How does a binder grip a surface where oily and charged groups lie side by side? That is the problem at this site on an isochorismatase-like domain-containing protein from Actinomycetota. Its helices present leucine, alanine and proline among arginines and acidic residues, and covering a charge costs energy unless a partner replaces the water around it.

The target sequence, possibly one domain of the protein: MAPPAPPTTSHSRRHGQTEEASVVSELLVVVDMQNGFIRQGNLASDRCLAVLPAVRREVDEALAAGRRVLFTADTHEIDDAEFAVFPEHCLRGTPEADLVDELLPLLVRDDVVLLRKRRYSALFETEMEGHLHRFGIDSVRICGVCTDICVLHTTADLRNRDFPVTVAVQATGTFDGPGHPADAVQESSLMHIQRVLGARLDHG

The starting binder, a nanobody: QVQLVESGGGLVQVGGSLRLSCVVSGSISSYNIMGWYRQAPGKRREMVADIFNPDFAYYAGSVKGRFTISRDNAKKTSYLQMNNVKPEDTGVYYCRLVDNNIYWGQGTQVTVSS

Computed backbone of the complex, before any changes:
Amino acid sequence: MAPPAPPTTSHSRRHGQTEEASVVSELLVVVDMQNGFIRQGNLASDRCLAVLPAVRREVDEALAAGRRVLFTADTHEIDDAEFAVFPEHCLRGTPEADLVDELLPLLVRDDVVLLRKRRYSALFETEMEGHLHRFGIDSVRICGVCTDICVLHTTADLRNRDFPVTVAVQATGTFDGPGHPADAVQESSLMHIQRVLGARLDHG
Amino acid sequence: QVQLVESGGGLVQVGGSLRLSCVVSGSISSYNIMGWYRQAPGKRREMVADIFNPDFAYYAGSVKGRFTISRDNAKKTSYLQMNNVKPEDTGVYYCRLVDNNIYWGQGTQVTVSS
Repeated sequence: MAPPAPPTTSHSRRHGQTEEASVVSELLVVVDMQNGFIRQGNLASDRCLAVLPAVRREVDEALAAGRRVLFTADTHEIDDAEFAVFPEHCLRGTPEADLVDELLPLLVRDDVVLLRKRRYSALFETEMEGHLHRFGIDSVRICGVCTDICVLHTTADLRNRDFPVTVAVQATGTFDGPGHPADAVQESSLMHIQRVLGARLDHG
Repeated sequence: QVQLVESGGGLVQVGGSLRLSCVVSGSISSYNIMGWYRQAPGKRREMVADIFNPDFAYYAGSVKGRFTISRDNAKKTSYLQMNNVKPEDTGVYYCRLVDNNIYWGQGTQVTVSS
């Protein structure tokens, strides 16, 4: 019996490959690095601003490695029901809804995608799953703000779909507020993300 | 250990100019934000300006057009040029550096006199 011919594309595709062979099939998801969370408006947070250098490093490294980058952008209409929970923010067409200037110019690139969303999870009623399929993505690296909200909820939806997720810890953050101490919330949320959602933490 | 040292504070007349400097010592990431914050008596500390690199400076609305932030990476120094100062610019000015960590200076007093 003659041995079978070697496959022309012999790489075995598996969810969560442990080798660097999946680097170009890993999507970097950058959550809500927008003016409305960073410098302007009701939800601007100095803690979220402090994440920006690490986020930009993650983006530069991903692009240099030939990976795609997907930016999410929280985007609301004036009558959004979410405003019963949070103050008005990131209204469509306002500066709050734009990415910060340090990231905005990257949107001209063919390997960068902007995904607008109206809720915490980037998968809720968006094209996210279509992008994952179309780009042949088999794992996700995630960063951005806020760790306990949009990062956590997006990670949960990805994990519910069995996508391997790695969190770039230094490039995530959350805000200080009444009953919401940023450092403690950050730590608790990362513990939940790892132990309950089954994502991997990359401490850098 | 990373340390930040402000200089250049003092008394300045309304409409005058003052230049603040912040020198960073120690090893820092090339990915960083240098910024200036201020605190007036009885008020919260507020951002004045920050700069990621020469192309990405941001200013609070109250100082835009009057203040300019700049940086010299070779000297690991940020500058805040304060022009046309007003009484409401009085306060303690703090420099801040963010890379993987957050570092603050000790602050320098700016007093705008009539």

Numbering runs sequentially along each chain, without an antibody scheme. All structures and binding effects here are computed, not measured. Each candidate is made from the reference, the best design so far, and every replacement is in the binder.

## Candidate 1: Y31M+F52L+R96S

Q: In CDR1, Y31 lies against target P53, R56 and R57 and hydrogen-bonds to D60. In CDR2, F52 touches target P53, R56 and E102, and in CDR3, R96 forms a salt bridge with target D46. Would Y31M+F52L+R96S be predicted to bind more strongly or more weakly?

A: Much more weakly, it seems. The binder sits differently, with M31 against target P53, A54 and R57, binder L52 against target R56 and R57, and S96 without a lasting partner. Losing the hydrogen bond and salt bridge probably matters, but the replacements cannot be judged separately here.

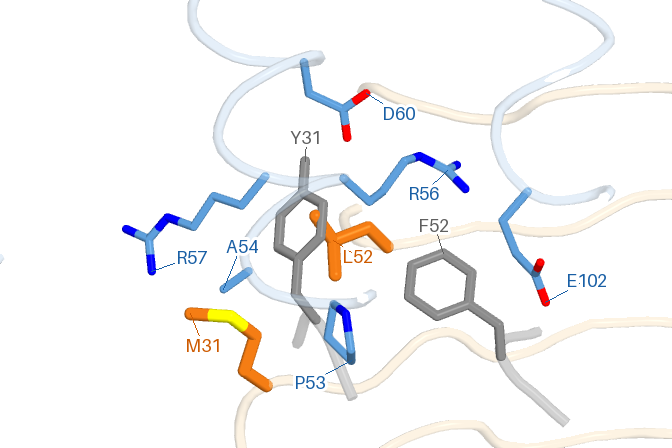
Y31M and F52L near target P53, R56, R57 and D60, with old side chains in gray, new ones in orange and target residues in blue. In every panel, a dashed line is a polar contact in that particular model; some don't hold up in repeat predictions, and the text doesn't count them.

## Candidate 2: Y31Q+N32S+D50Y

Q: Y31 bonds to target D60, and its neighbor N32 grazes target P53. D50 in CDR2 pairs with target R39, close to the like charge of target E102. Is predicted binding increased, decreased or unchanged by Y31Q+N32S+D50Y?

A: Sharply decreased. The binder cannot be placed reliably, so its new contacts are unknown. Removing the ring at 31 and the charge at 50 together is a plausible cause.

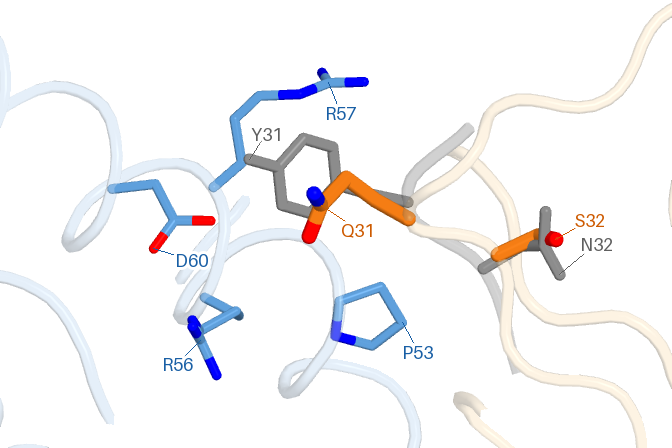
Y31Q and N32S, laid onto the earlier pose, near target P53, R56, R57 and D60.

## Candidate 3: I33L

Q: I33 in CDR1 rests on the hydrophobic target residues L52 and P53. Does I33L give better predicted affinity than the reference has?

A: Yes, better predicted affinity. L33 reaches target L49. Leucine has the same size as isoleucine but branches farther from the backbone, which may fit this patch more comfortably. I33L is carried forward.

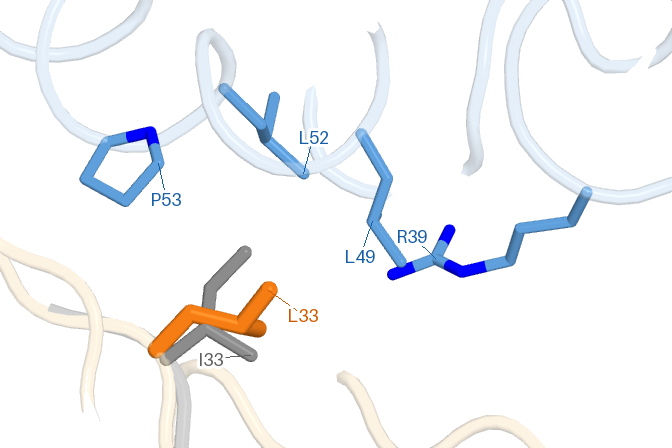
I33L near target R39, L49, L52 and P53.

## Candidate 4: D50N

Q: Binder D50 has both an attractive neighbor, target R39, and a repulsive one, target E102. Asparagine keeps roughly its shape without the charge. Is predicted binding lost with D50N?

A: Yes, it declines steeply, and no dependable arrangement of the complex emerges. The salt bridge to target R39 is apparently worth more than any relief from repulsion.

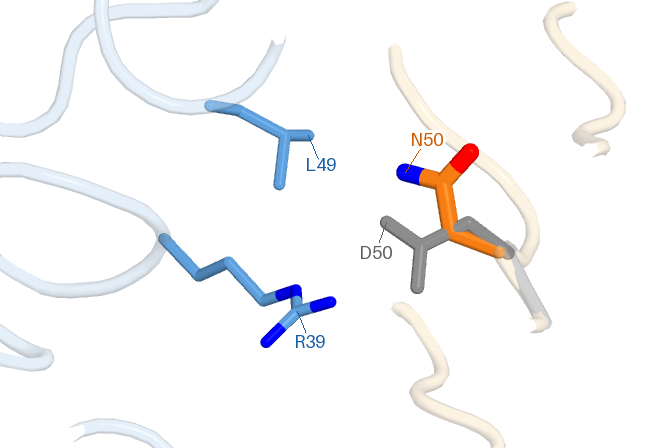
D50N, laid onto the earlier pose, near target R39 and L49.

## Candidate 5: Y31G+Y58F+R96K

Q: Y31 covers the target helix from P53 to D60, Y58 in CDR2 leans on target R39, and R96 pairs with target D46. Is Y31G+Y58F+R96K expected to enhance or reduce affinity?

A: It is expected to reduce it greatly, and the binder's position becomes uncertain. Glycine removes a whole side chain, phenylalanine drops a hydroxyl, and lysine offers its charge with different geometry. Any of these could contribute.

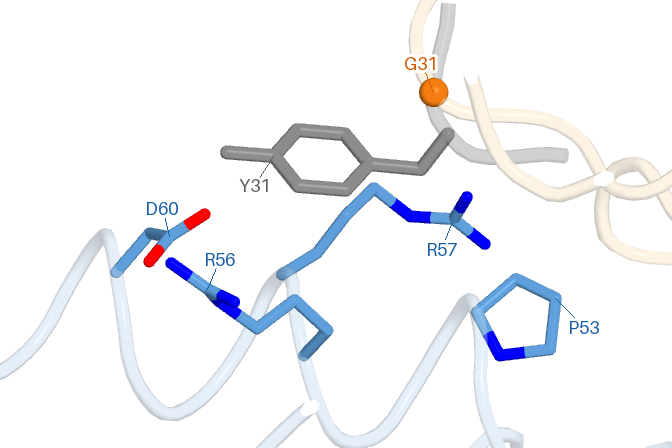
Y31G near target P53, R56, R57 and D60.

## Candidate 6: R96I

Q: Here the only change is at R96, the salt-bridge partner of target D46. Is modelled binding up, down or flat after R96I?

A: Far down, with no trustworthy placement on the target. Isoleucine is short and nonpolar, so it presumably cannot satisfy the carboxylate as arginine does.

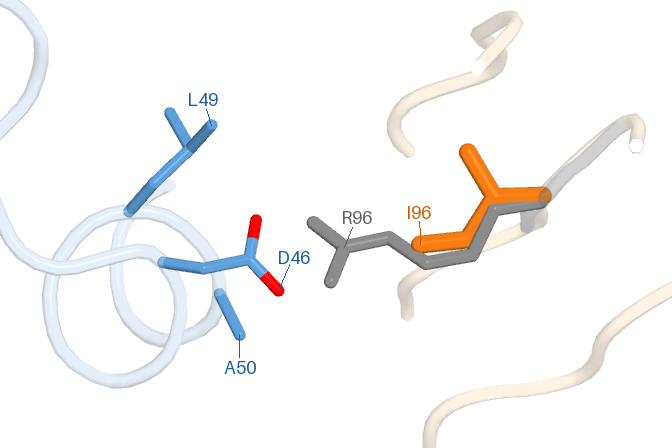
R96I, laid onto the earlier pose, near target D46, L49 and A50.

## Candidate 7: Y31D

Q: Y31 touches target P53, the positive R56 and R57, and the negative D60. Would the Y31D variant be a stronger or a weaker binder in the prediction?

A: Much weaker, it seems. The complex is too uncertain to read contacts from. Despite the nearby arginines, aspartate probably suffers from giving up the ring's broad surface and bringing a like charge toward target D60.

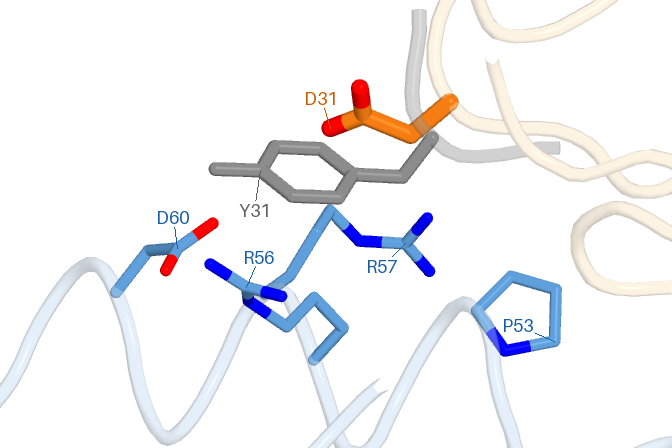
Y31D near target P53, R56, R57 and D60.

## Candidate 8: R96G

Q: Glycine at binder position 96 removes the side chain that reaches target D46. How should we classify computed binding with R96G: increased, decreased or unchanged?

A: Greatly decreased. G96 makes no persistent contact, and the binder's framework residue Y37 also loses its hydrogen bond to target D46. This suggests that R96 helps hold its neighbor on the same carboxylate.

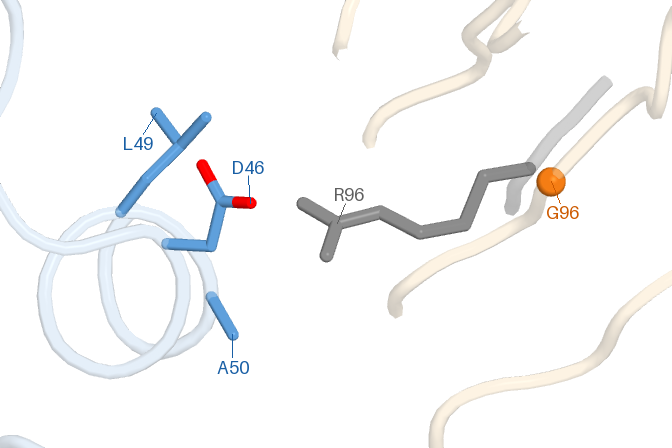
R96G near target D46, L49 and A50.

## Candidate 9: N32M

Q: N32 in CDR1 only brushes target P53. Does N32M improve on the reference's predicted affinity?

A: No, predicted affinity is far poorer. M32 still just skims target P53, but contacts shift elsewhere. Binder Y58 gains contact with target D101 and E102, hydrogen-bonding to the latter, while D50 loses its salt bridge to target R39 and Y37 its bond to target D46. The local contact does not explain this; perhaps N32 helps shape its loop.

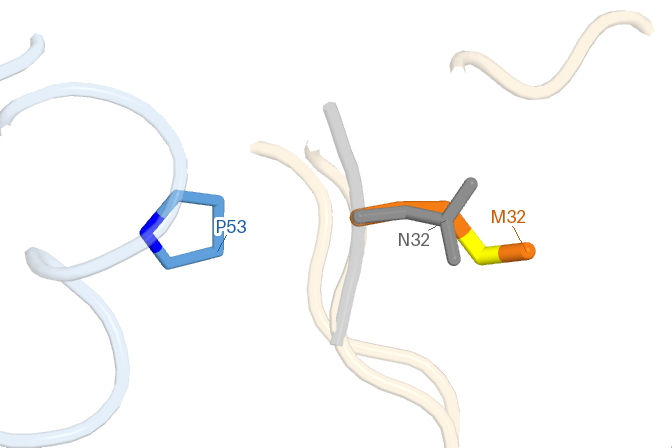
N32M near target P53.

## Candidate 10: N53D+Y58H+N101T

Q: Y58 rests against target R39, while N53 in CDR2 and N101 in CDR3 have no regular target partner. Is modelled binding lost with N53D+Y58H+N101T?

A: No, a gain is predicted. H58 touches and hydrogen-bonds to both target R39 and D101, while binder D53 and T101 still make no lasting contact. Histidine can accept and donate hydrogen bonds, which may suit a place between opposite charges, although its contribution is not isolated. All three replacements join I33L in the reference.

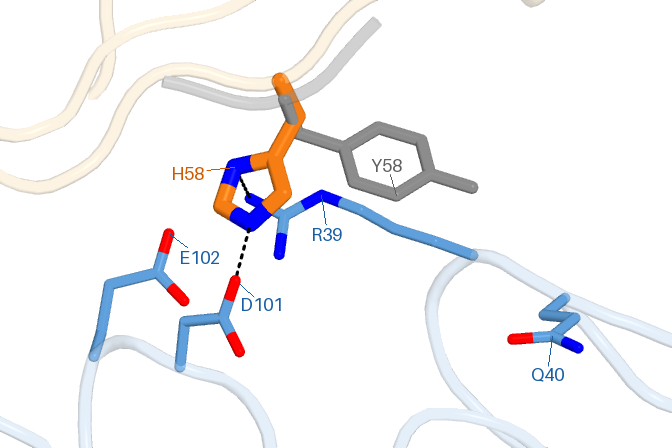
Y58H near target R39, Q40, D101 and E102.

## Candidate 11: L33Y

Q: In this reference, L33 nestles against target L49 and P53. Is L33Y expected to be affinity-enhancing or affinity-reducing?

A: Expected to be strongly reducing. Y33 hydrogen-bonds to target R39 and E102 and touches target L52 and P53, but binder V98 loses its contact with P53. The larger ring may crowd a space suited to leucine, at a cost that the new hydrogen bonds do not repay.

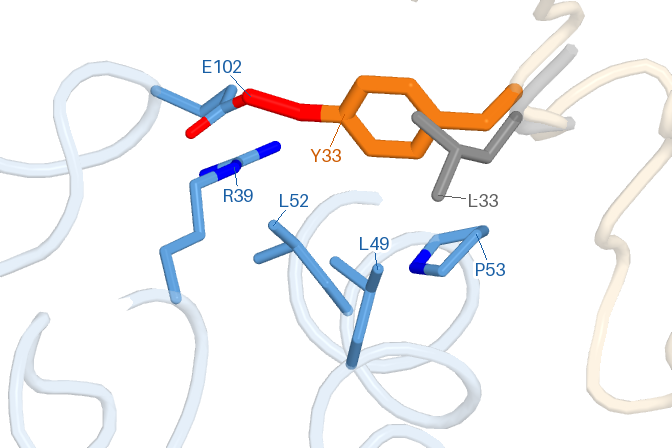
L33Y near target R39, L49, L52, P53 and E102.

## Candidate 12: L33I+F56N+H58Y

Q: L33 contacts target L49 and P53, F56 in CDR2 covers target D101, E102 and P105, and H58 links target R39 and D101. Up, down or flat: predicted binding after L33I+F56N+H58Y?

A: Down, by a lot. I33 returns to target L52 and P53, N56 bonds to the backbone of target E102, and Y58 touches target R39 and D101 without hydrogen bonds. Binder Y37 also loses its bond to target D46, and F52 leaves target P53. Undoing the favorable I33L likely contributes, as may the lost ring at 56 and bonds at 58.

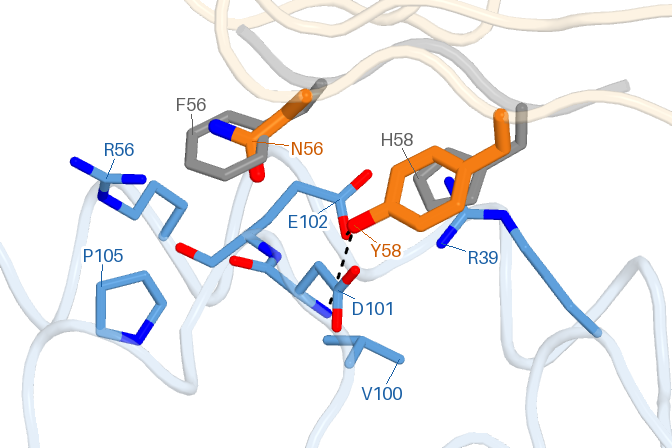
H58Y and F56N near target R39, D101, E102 and P105.

## Candidate 13: N32I+D50W+F52Q

Q: N32 lightly touches target P53, D50 pairs with target R39, and F52 meets target P53, R56 and E102. Would N32I+D50W+F52Q make a stronger or a weaker predicted binder?

A: Far weaker, it seems, and no convincing binding arrangement appears. Trading the charge at 50 for a bulky ring is a likely cause, given D50N, but the other replacements may add to the damage.

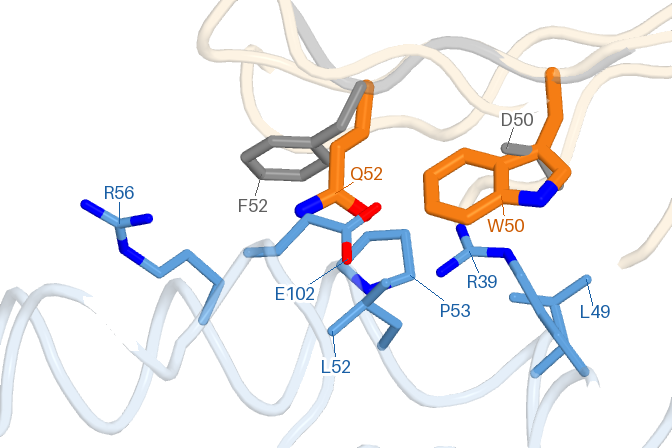
F52Q and D50W, laid onto the earlier pose, near target R39, P53, R56 and E102.

## Candidate 14: F52L+A57P+N100T

Q: F52 lies against target P53, R56 and E102. A57, also in CDR2, has no consistent contact, and N100 in CDR3 grazes target R57 and Q170. Does F52L+A57P+N100T leave computed binding increased, decreased or unchanged?

A: Increased. Binder L52 fits against target L52, P53 and E102, and T100 settles on target Q170, although F56 loses contact with target E102 and I102 with target A50. P57 has no stable partner but may stiffen CDR2. F52L also appears in the much weaker first candidate, so its company seems to matter, and no single replacement earns the credit. All three are carried forward.

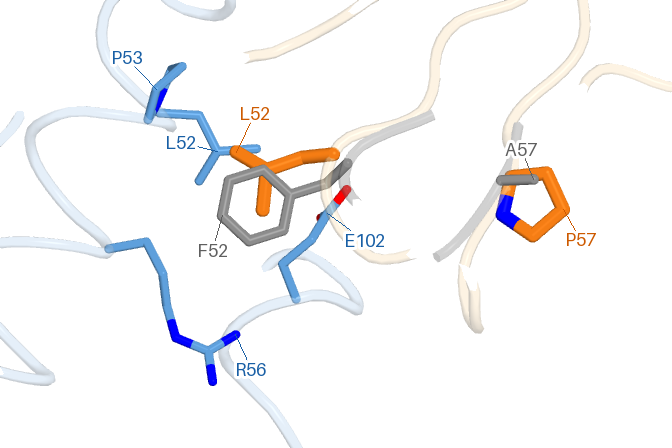
F52L and A57P near target L52, P53, R56 and E102.

## Candidate 15: Y31F

Q: Y31 spreads over target P53, R56 and R57 and hydrogen-bonds to D60. Does Y31F, which removes only the hydroxyl, give better predicted affinity than the reference?

A: No, poorer predicted affinity. F31 stays against target R56, R57 and D60 and makes a backbone hydrogen bond to R57, but the D60 bond and P53 contact disappear. Binder L52 picks up target R56, while T100 leaves target Q170. The decline is milder than with Y31D, suggesting that ring and hydroxyl both contribute. Y31 stays.

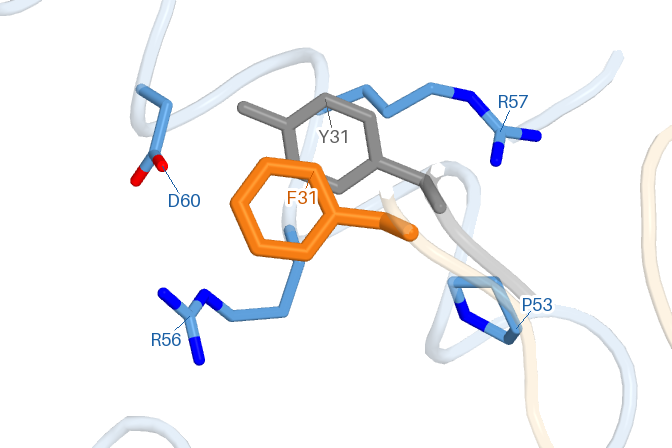
Y31F near target P53, R56, R57 and D60.

## What this target wants

The best design overall is candidate 14, which carries I33L+F52L+N53D+A57P+Y58H+N100T+N101T and is predicted to bind far better than the start, with a confidently modelled interface.

Its sequence: QVQLVESGGGLVQVGGSLRLSCVVSGSISSYNLMGWYRQAPGKRREMVADILDPDFPHYAGSVKGRFTISRDNAKKTSYLQMNNVKPEDTGVYYCRLVDTTIYWGQGTQVTVSS

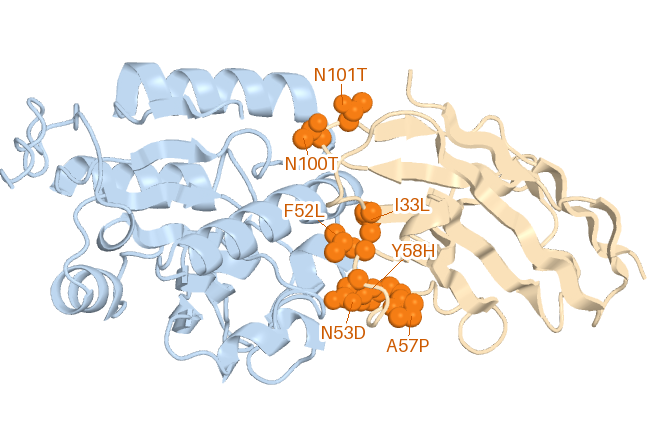
The final complex, with the target in pale blue, the binder in pale orange and side chains that differ from the start as orange spheres.

The predictions favor matched partners for the target's charges: binder R96 and Y37 on target D46, binder D50 on target R39, and a tyrosine at 31 that lies along the helix and bonds to target D60. For the hydrophobic patch, they favor modest aliphatic side chains, most clearly L33 on target L49 and P53. The best design also places binder L52 on target L52 and P53, V98 on target A50, F56 on target D101 and P105, H58 between target R39 and D101, and T100 on target Q170, though none of these is tested alone.

The predictions argue against removing the charge at binder position 50 or 96, stripping the ring or hydroxyl from 31, and putting a bulky aromatic at 33. They also favor keeping N32, a reminder that a residue with little target contact can still matter.